Researcher: The target is a DUF192 domain-containing protein from a Gammaproteobacteria bacterium.

Target sequence: MTAVNYKKSMKITEINISGYIINAEVADSPASHLQGLMNRTKLPWSSGMLFVYPTPYRISLWMKNTPIPLSVAFINNNRQIIHITDMQPKTTTIHRSPTPAKYALEVNEGWYDKYHIKAGDTVRFIRKMQ

Starting antibody Fv: VH: EVQLQQPGPVLVKPGPSVKISCKASGFTLTYSFVHWVKQSHGKSLEWIGLVEFYDGDTYYNQQFKGKATLTVDTSSSTAYMDLNSLTSEDSAVYYCTRRYPFILEFDVWGTGTTVTVSS VL: QIVLTQSPALMAASPGEKVTITCSVSSSSDDYDNHWYQQKSETSPKPWIYGTSNLYSGVPVRFSGSGSGTSYSLTISSMEAEDAATYYCQQQSIKSSTFGGGTKLEIK

Backbone model:
Amino acid sequence: MTAVNYKKSMKITEINISGYIINAEVADSPASHLQGLMNRTKLPWSSGMLFVYPTPYRISLWMKNTPIPLSVAFINNNRQIIHITDMQPKTTTIHRSPTPAKYALEVNEGWYDKYHIKAGDTVRFIRKMQ
Amino acid sequence: EVQLQQPGPVLVKPGPSVKISCKASGFTLTYSFVHWVKQSHGKSLEWIGLVEFYDGDTYYNQQFKGKATLTVDTSSSTAYMDLNSLTSEDSAVYYCTRRYPFILEFDVWGTGTTVTVSS
Amino acid sequence: QIVLTQSPALMAASPGEKVTITCSVSSSSDDYDNHWYQQKSETSPKPWIYGTSNLYSGVPVRFSGSGSGTSYSLTISSMEAEDAATYYCQQQSIKSSTFGGGTKLEIK
């Protein structure tokens, strides 16, 4: 049994935070929100996933079926980081934005720390890879 | 029209089980969580549990573990709840309802199924 | 297991009166949103307020919601006959849900 049609190419956007670049797959549908980074055994250091929601609300995420350690930044409608947290692989611990967020950006654990990125920093969407 | 269709009223005897369907019409449940809710006559809503439609994983209210079993049939866009070992305490209206996993709002409610357990 | 206590369980209001219904949550958790439902007899619950204070489409602006932590409320600024119903609060997470006991609101 194969799930070939589930892995259709996703849009990629280039995200700049304090001069550092993440090339993020865009999750903007119920299917892509559910999938997230599930079953990914590796993620290139400068790659991530940007979850996009139709309106700001308190986003809730978990790491069910997600085998690599991640950090997430919750980002409000003004493109400012609200909160950053690390998420343990293969757990169903719930991680929530403390206030309404429009986006969540998942990257490899430690990426935000390495570049001293913190709550309050501005996120810029540079290019849409159509 | 977007609907969760449930069977009409059922009358059953104590002891055996009953299986209640919840079928999506006008949309698919593939990426949804389906929740089940009990409402006894004159009483509040009680959450029974949820099933993740995609993989069949379940989470139950502790009070309903062993009483209710939640399942899915992905090919027919139908969720099911089995109630076993029926007693008069199981007489209630049972609703199914849907949400997306990371959106914490129920946006579609089923029509409800009245279960009456009589001796 | 969190417990939601609604107060009052039953009340009546005249047209034009301000109505406040409260929902007390036994312990606060960051995992949950607070929602409200309206239910009229022999129908399924209708989504009414989500995320504490956001009205669903079609809900009259005389309704509002507020709260945080362990205390939430639903307010009707000016009661109308059509507002007579039972109102339920709910705490909802990704993997769990709990409902309050309901408040039956009648028109005088």

Modeller: All structures and binding outcomes here are computed, not measured.

Researcher: Numbering sequentially along the heavy (H:) and light (L:) chains, the first trial combines H:Phe102 to Tyr with L:Asp33 to Asn. The phenylalanine, in CDR-H3, sits against the target's His33, Leu61 and Trp62, and the aspartate, in CDR-L1, forms a salt bridge with target Arg96. What happens?

Modeller: Predicted affinity falls sharply, and no reliable binding geometry emerges. A hydroxyl in a greasy site could be costly, as could the lost charge, but their effects cannot be separated.

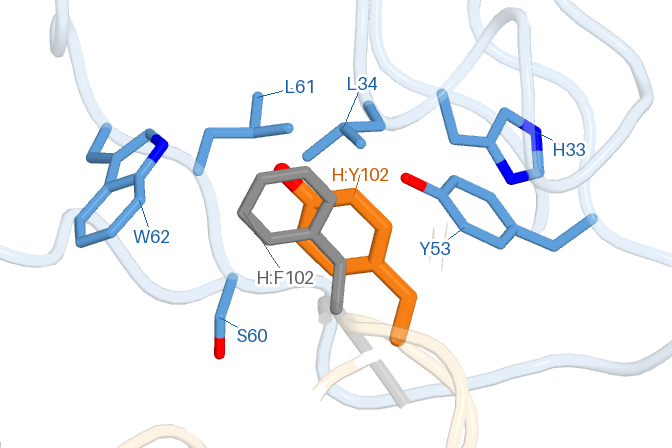
H:Phe102 to Tyr near target His33, Leu61 and Trp62, with the old side chain gray, the new one orange and target residues blue. Only one of the repeated predictions is pictured each time, with dashes for its possible hydrogen bonds; the text goes by what most predictions agree on, which may be fewer bonds.

Researcher: What about H:Tyr54 to Thr with L:Ser93 to Tyr? The CDR-H2 tyrosine rests on the target's Leu34, while the CDR-L3 serine only grazes target Ile94.

Modeller: The pair is computed to be strongly unfavorable, leaving the binder's placement uncertain. Threonine may be too short to cover Leu34, or the new tyrosine may crowd its surroundings.

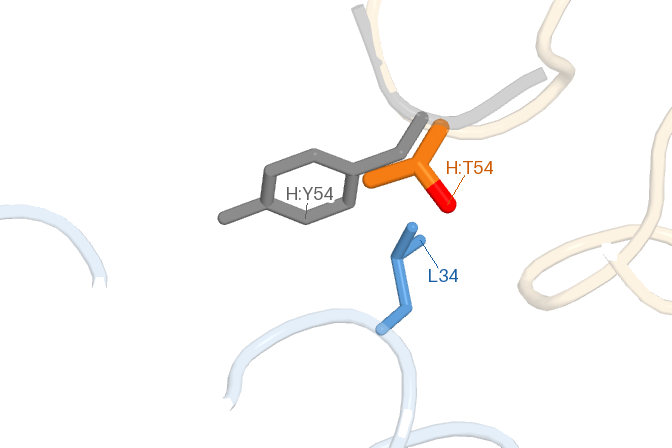
H:Tyr54 to Thr beside target Leu34.

Researcher: Next come L:Asp33 to Glu, at the bridge to target Arg96, and L:Ile94 to Asp, where isoleucine contacts the target's Ser60, Trp62 and Ile94.

Modeller: These are predicted to destabilize the complex greatly, with no dependable structure to inspect. A carboxylate would plausibly suit that largely nonpolar patch poorly, though the glutamate may also contribute.

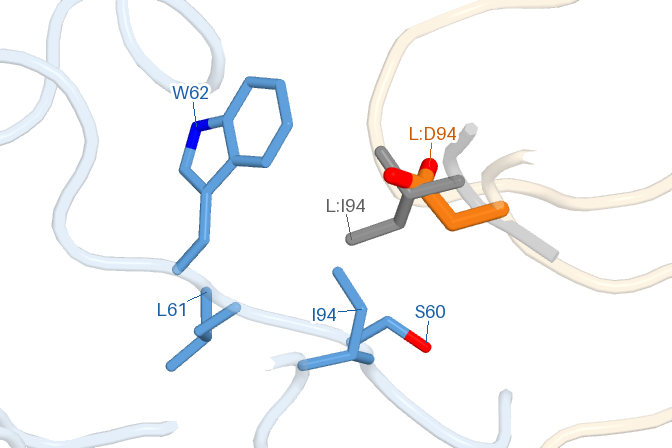
L:Ile94 to Asp among target Ser60, Leu61, Trp62 and Ile94.

Researcher: Suppose we take H:Tyr54 to Met and L:Asp31 to Trp. The original residues touch the target's Leu34 and Ile94, respectively.

Modeller: Predicted affinity decreases. Both replacements keep those partners, and L:Asp30 adds a backbone hydrogen bond to target Arg58, so the contacts do not explain the decline.

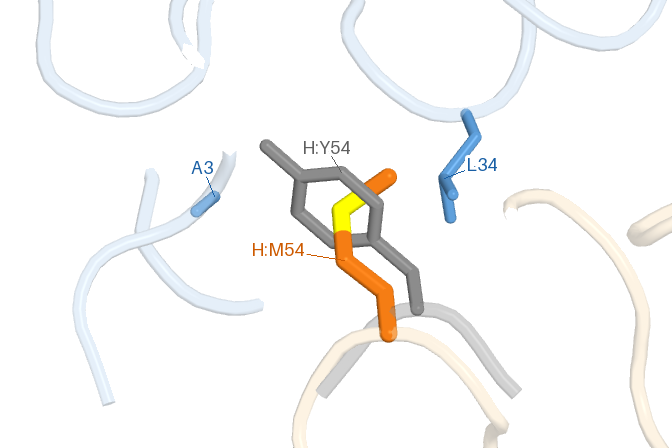
H:Tyr54 to Met with target Ala3 and Leu34.

Researcher: And L:Asp33 to Glu alone, lengthening the side chain that pairs with target Arg96?

Modeller: That is predicted to be deleterious. Glutamate keeps the salt bridge and also touches and hydrogen-bonds to target Tyr57. L:Lys95 gains contact with target Thr92, but H:Tyr31 loses target Pro30, so the extra length may shift the binder. The drop is smaller than when L:Ile94 changed too, suggesting that the aspartate there added harm.

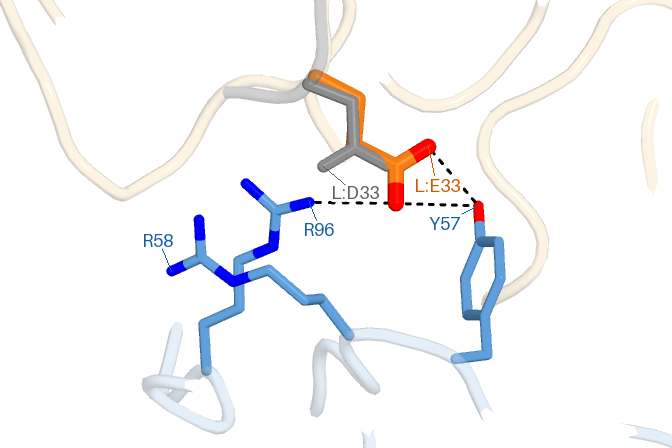
L:Asp33 to Glu near target Tyr57, Arg58 and Arg96.

Researcher: In CDR-H3, we have H:Tyr100 to Phe and H:Pro101 to Leu. The tyrosine lies against target Pro30 and the proline against target Leu34.

Modeller: Predicted affinity rises, making this the best design so far. Phenylalanine stays on Pro30, while leucine spans Pro30 and Leu34. H:Leu104 and L:Asp30 gain backbone hydrogen bonds to target Tyr57 and Arg58, respectively, although H:Glu52 loses target Trp62 and H:Phe102 loses target His33. The pair probably covers the nonpolar face of the target's helix better, but neither edit can be credited alone.

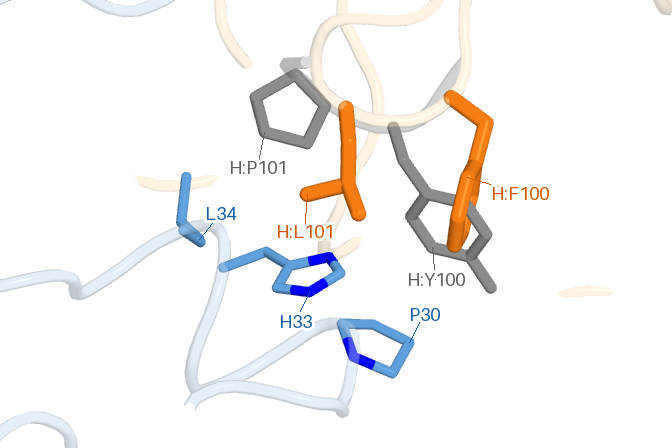
H:Pro101 to Leu and H:Tyr100 to Phe beside target Pro30, His33 and Leu34.

Researcher: Building on that, what about H:Thr58 to Ala with H:Phe100 to Tyr? The threonine has no persistent target contact, and the phenylalanine touches target Pro30.

Modeller: The combination is computed to be highly unfavorable. Tyrosine still meets Pro30 and alanine has no lasting partner, so the contacts offer no explanation. The restored hydroxyl may be costly, or the threonine may support CDR-H2.

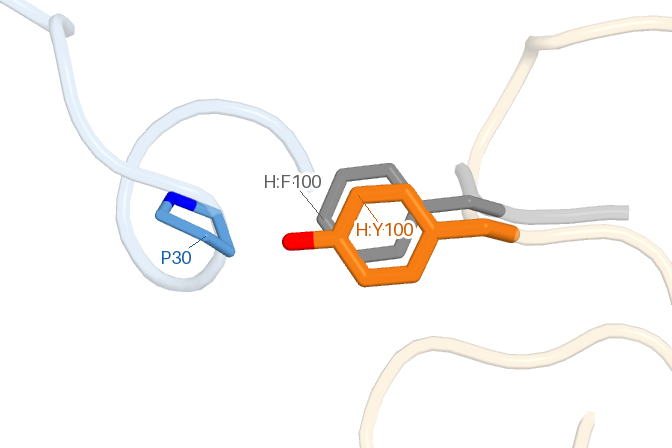
H:Phe100 to Tyr next to target Pro30.

Researcher: Consider H:Tyr31 to Leu and L:Tyr32 to Glu. The first tyrosine, in CDR-H1, covers the target's Pro30, Ala31 and Leu34, and the second makes a backbone hydrogen bond with target Arg96.

Modeller: Predicted affinity drops steeply, and the complex cannot be modelled with confidence. Leucine may cover the helix less fully than a broad ring, and glutamate may unsettle the already acidic CDR-L1.

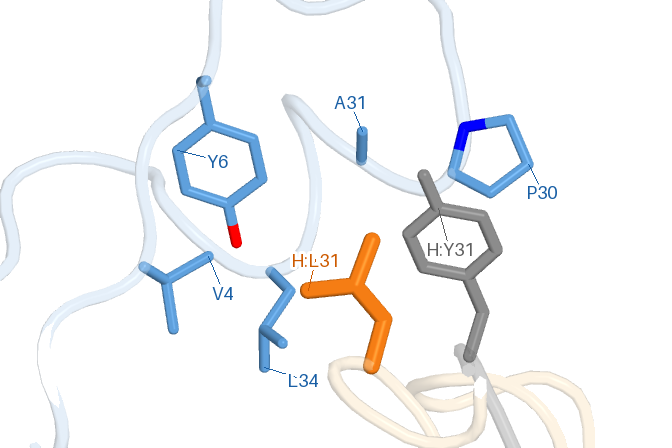
H:Tyr31 to Leu near target Pro30, Ala31 and Leu34.

Researcher: Another trial pairs L:Tyr32 to Ser, at that same bond to target Arg96, with L:Ile94 to Tyr, against the target's Ser60, Trp62 and Ile94.

Modeller: Together they are predicted to be severely deleterious, again without a trustworthy arrangement. A ring may not fit the isoleucine's space, or L:Tyr32 may help shape its loop.

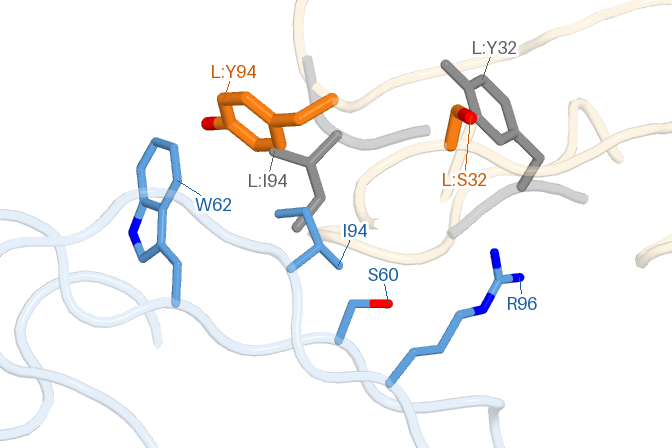
L:Ile94 to Tyr and L:Tyr32 to Ser with target Ser60, Trp62, Ile94 and Arg96.

Researcher: What does L:Asp30 to Ser do? The aspartate has a salt bridge to target Arg58 and backbone hydrogen bonds to both Arg58 and Arg96.

Modeller: It is predicted to be neutral, and is not carried forward. Serine keeps the backbone bonds, while the salt bridge disappears, as does the bond from L:Tyr32 to Arg96. The charge seems dispensable, perhaps because water competes for these partners.

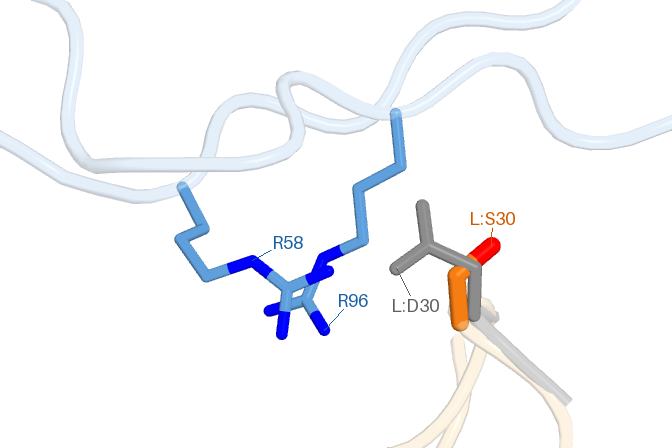
L:Asp30 to Ser near target Arg58 and Arg96.

Researcher: Now L:Asp30 to Ser comes with L:Asp31 to Leu, whose aspartate lies against target Ile94.

Modeller: This pair is predicted to stabilize the complex and becomes the best design so far. Serine behaves as before, and leucine contacts Ile94. H:Phe102 gains target Ser60 and Leu61, while L:Ile94 loses target Trp62. Since serine alone was neutral, leucine likely supplies the gain, at least alongside it, by matching a nonpolar partner. Greasiness may not suffice, as tryptophan here belonged to an unfavorable pair.

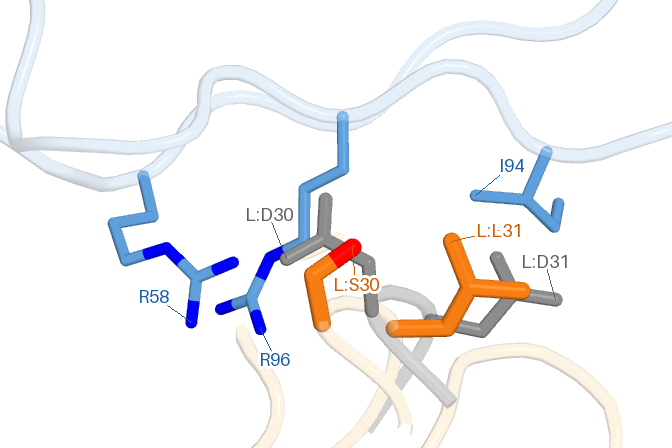
L:Asp30 to Ser and L:Asp31 to Leu with target Arg58, Ile94 and Arg96.

Researcher: How about H:Asp55 to Leu and H:Phe102 to Glu? The aspartate pairs with target Lys64, and the ring sits on the target's Ser60, Leu61 and Trp62.

Modeller: There is a large fall in predicted affinity, and no convincing binding mode. Both edits plausibly mismatch their sites, one removing a lysine's counter-charge and the other putting charge against nonpolar side chains.

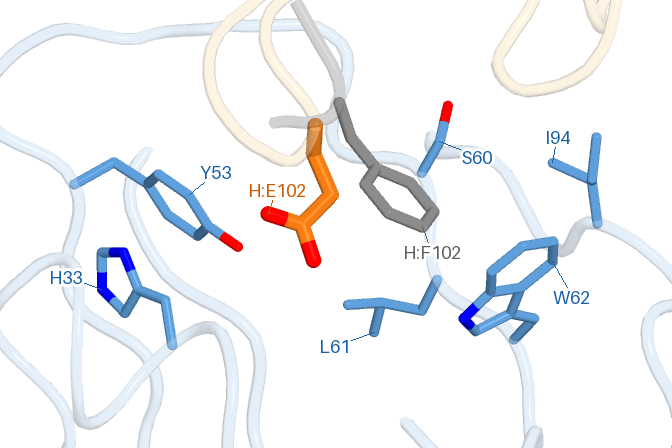
H:Phe102 to Glu among target His33, Ser60, Leu61 and Trp62.

Researcher: Then there is H:Glu52 to Ile, replacing a CDR-H2 residue that forms a salt bridge with target Lys64.

Modeller: Predicted affinity increases, and this is now the best design so far. Isoleucine gives up the bridge and settles against target Trp62. With H:Asp55 and H:Asp57 still serving Lys64, covering the tryptophan is probably worth more than another acid.

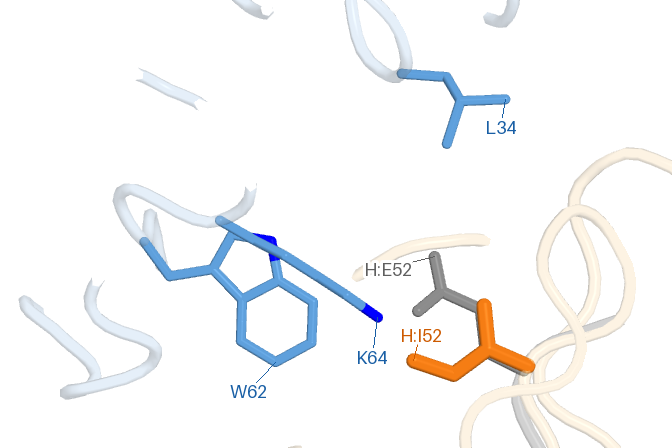
H:Glu52 to Ile near target Trp62 and Lys64.

Researcher: What of L:Lys95 to His? This CDR-L3 lysine lies along the target's Trp62, Thr92 and Ile94, hydrogen-bonding to both the backbone and side chain of Thr92.

Modeller: The edit is computed to be unfavorable. Histidine preserves the packing and the backbone bond but misses the side-chain bond, and H:Phe102 loses target Leu61. Lysine's reach and flexible tip seem better suited to the threonine.

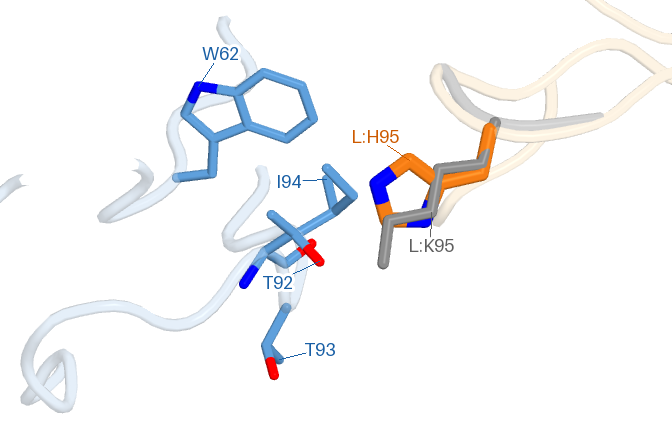
L:Lys95 to His with target Trp62, Thr92 and Ile94.

Researcher: And L:Lys95 to Ser, at that same site, together with H:Leu101 to Val, where leucine spans target Pro30 and Leu34?

Modeller: They are predicted to destabilize the complex markedly. Serine only brushes target Ile94, and valine keeps Leu34 but trades Pro30 for target His33. New contacts elsewhere, including H:Tyr54 with target Met38, do not compensate. Both side chains may simply be too short.

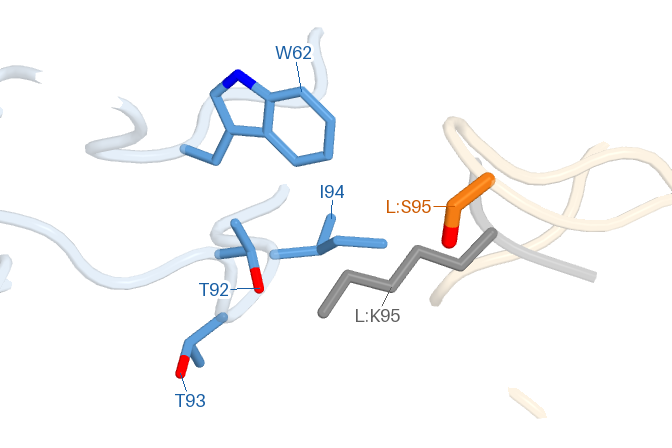
L:Lys95 to Ser near target Trp62, Thr92 and Ile94.

Researcher: Take H:Leu104 to Pro with L:Ser30 to Asp. The leucine has a backbone hydrogen bond to target Tyr57, and the serine has such bonds to target Arg58 and Arg96.

Modeller: Predicted affinity decreases greatly. Aspartate keeps its backbone bonds and restores the Arg58 bridge, but proline makes no stable contact. H:Phe102 also loses target Ser60 and Leu61, and H:Ile103 loses Tyr57. Proline, which lacks a backbone NH and may distort CDR-H3, is the likelier cause, since aspartate and serine were comparable earlier.

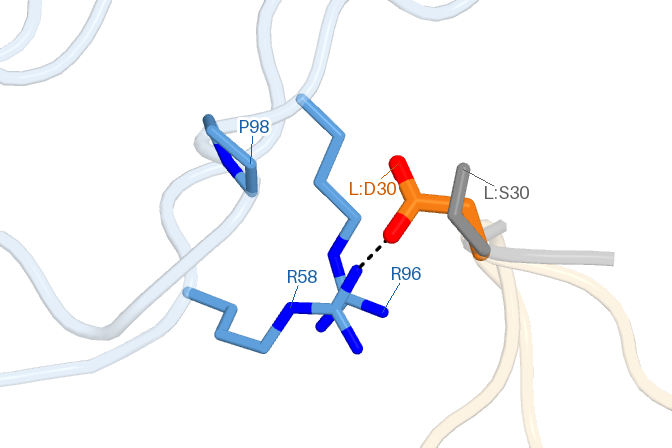
L:Ser30 to Asp beside target Arg58 and Arg96.

Researcher: What if H:Leu104 to Pro, at the bond to target Tyr57, accompanies L:Lys95 to Ile, at the target's Trp62, Thr92 and Ile94?

Modeller: That is predicted to be strongly deleterious. Isoleucine retains only Trp62 and has no polar group to offer Thr92. The same CDR-H3 contacts vanish as before, which points to proline disturbing the loop, though either edit could lower the predicted affinity.

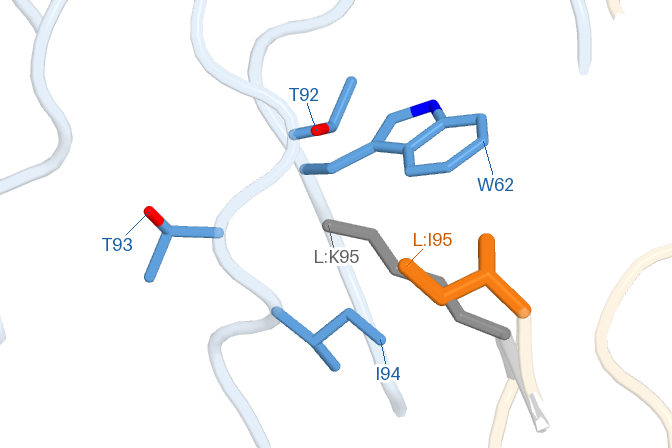
L:Lys95 to Ile with target Trp62, Thr92 and Ile94.

Researcher: Which design is best overall?

Modeller: The one carrying H:Glu52 to Ile, H:Tyr100 to Phe, H:Pro101 to Leu, L:Asp30 to Ser and L:Asp31 to Leu. Its predicted affinity is far above that of the starting design, and its interface is modelled with confidence.

Final sequence: VH: EVQLQQPGPVLVKPGPSVKISCKASGFTLTYSFVHWVKQSHGKSLEWIGLVIFYDGDTYYNQQFKGKATLTVDTSSSTAYMDLNSLTSEDSAVYYCTRRFLFILEFDVWGTGTTVTVSS VL: QIVLTQSPALMAASPGEKVTITCSVSSSSSLYDNHWYQQKSETSPKPWIYGTSNLYSGVPVRFSGSGSGTSYSLTISSMEAEDAATYYCQQQSIKSSTFGGGTKLEIK

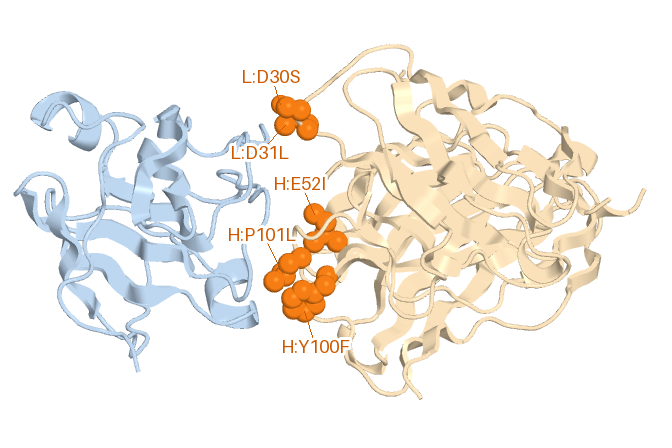
The whole final complex, with the target pale blue, the binder pale orange and the side chains that differ from the start as orange spheres.

Researcher: So what does this target want from a binder?

Modeller: The predictions favor well-fitted nonpolar side chains with a few precise polar contacts. The target's helical Pro30 and Leu34 suit rings at H:31, H:54 and H:100, and leucine at H:101. Its Trp62 is surrounded by H:Phe33, H:Ile52, H:Tyr59 and H:Phe102, and its Ile94 suits the aliphatic L:Leu31 and L:Ile94.

For polar partners, the models favor the long L:Lys95 at target Thr92, the short L:Asp33 at target Arg58 and Arg96, and H:Asp55 and H:Asp57 at target Lys64. Salt bridges from H:52 and L:30 appear expendable.

The predictions argue against replacing L:Lys95 or lengthening L:Asp33. More tentatively, because the evidence comes from paired edits, they disfavor proline at H:104, added polarity at H:102, and charge or extra bulk at L:94.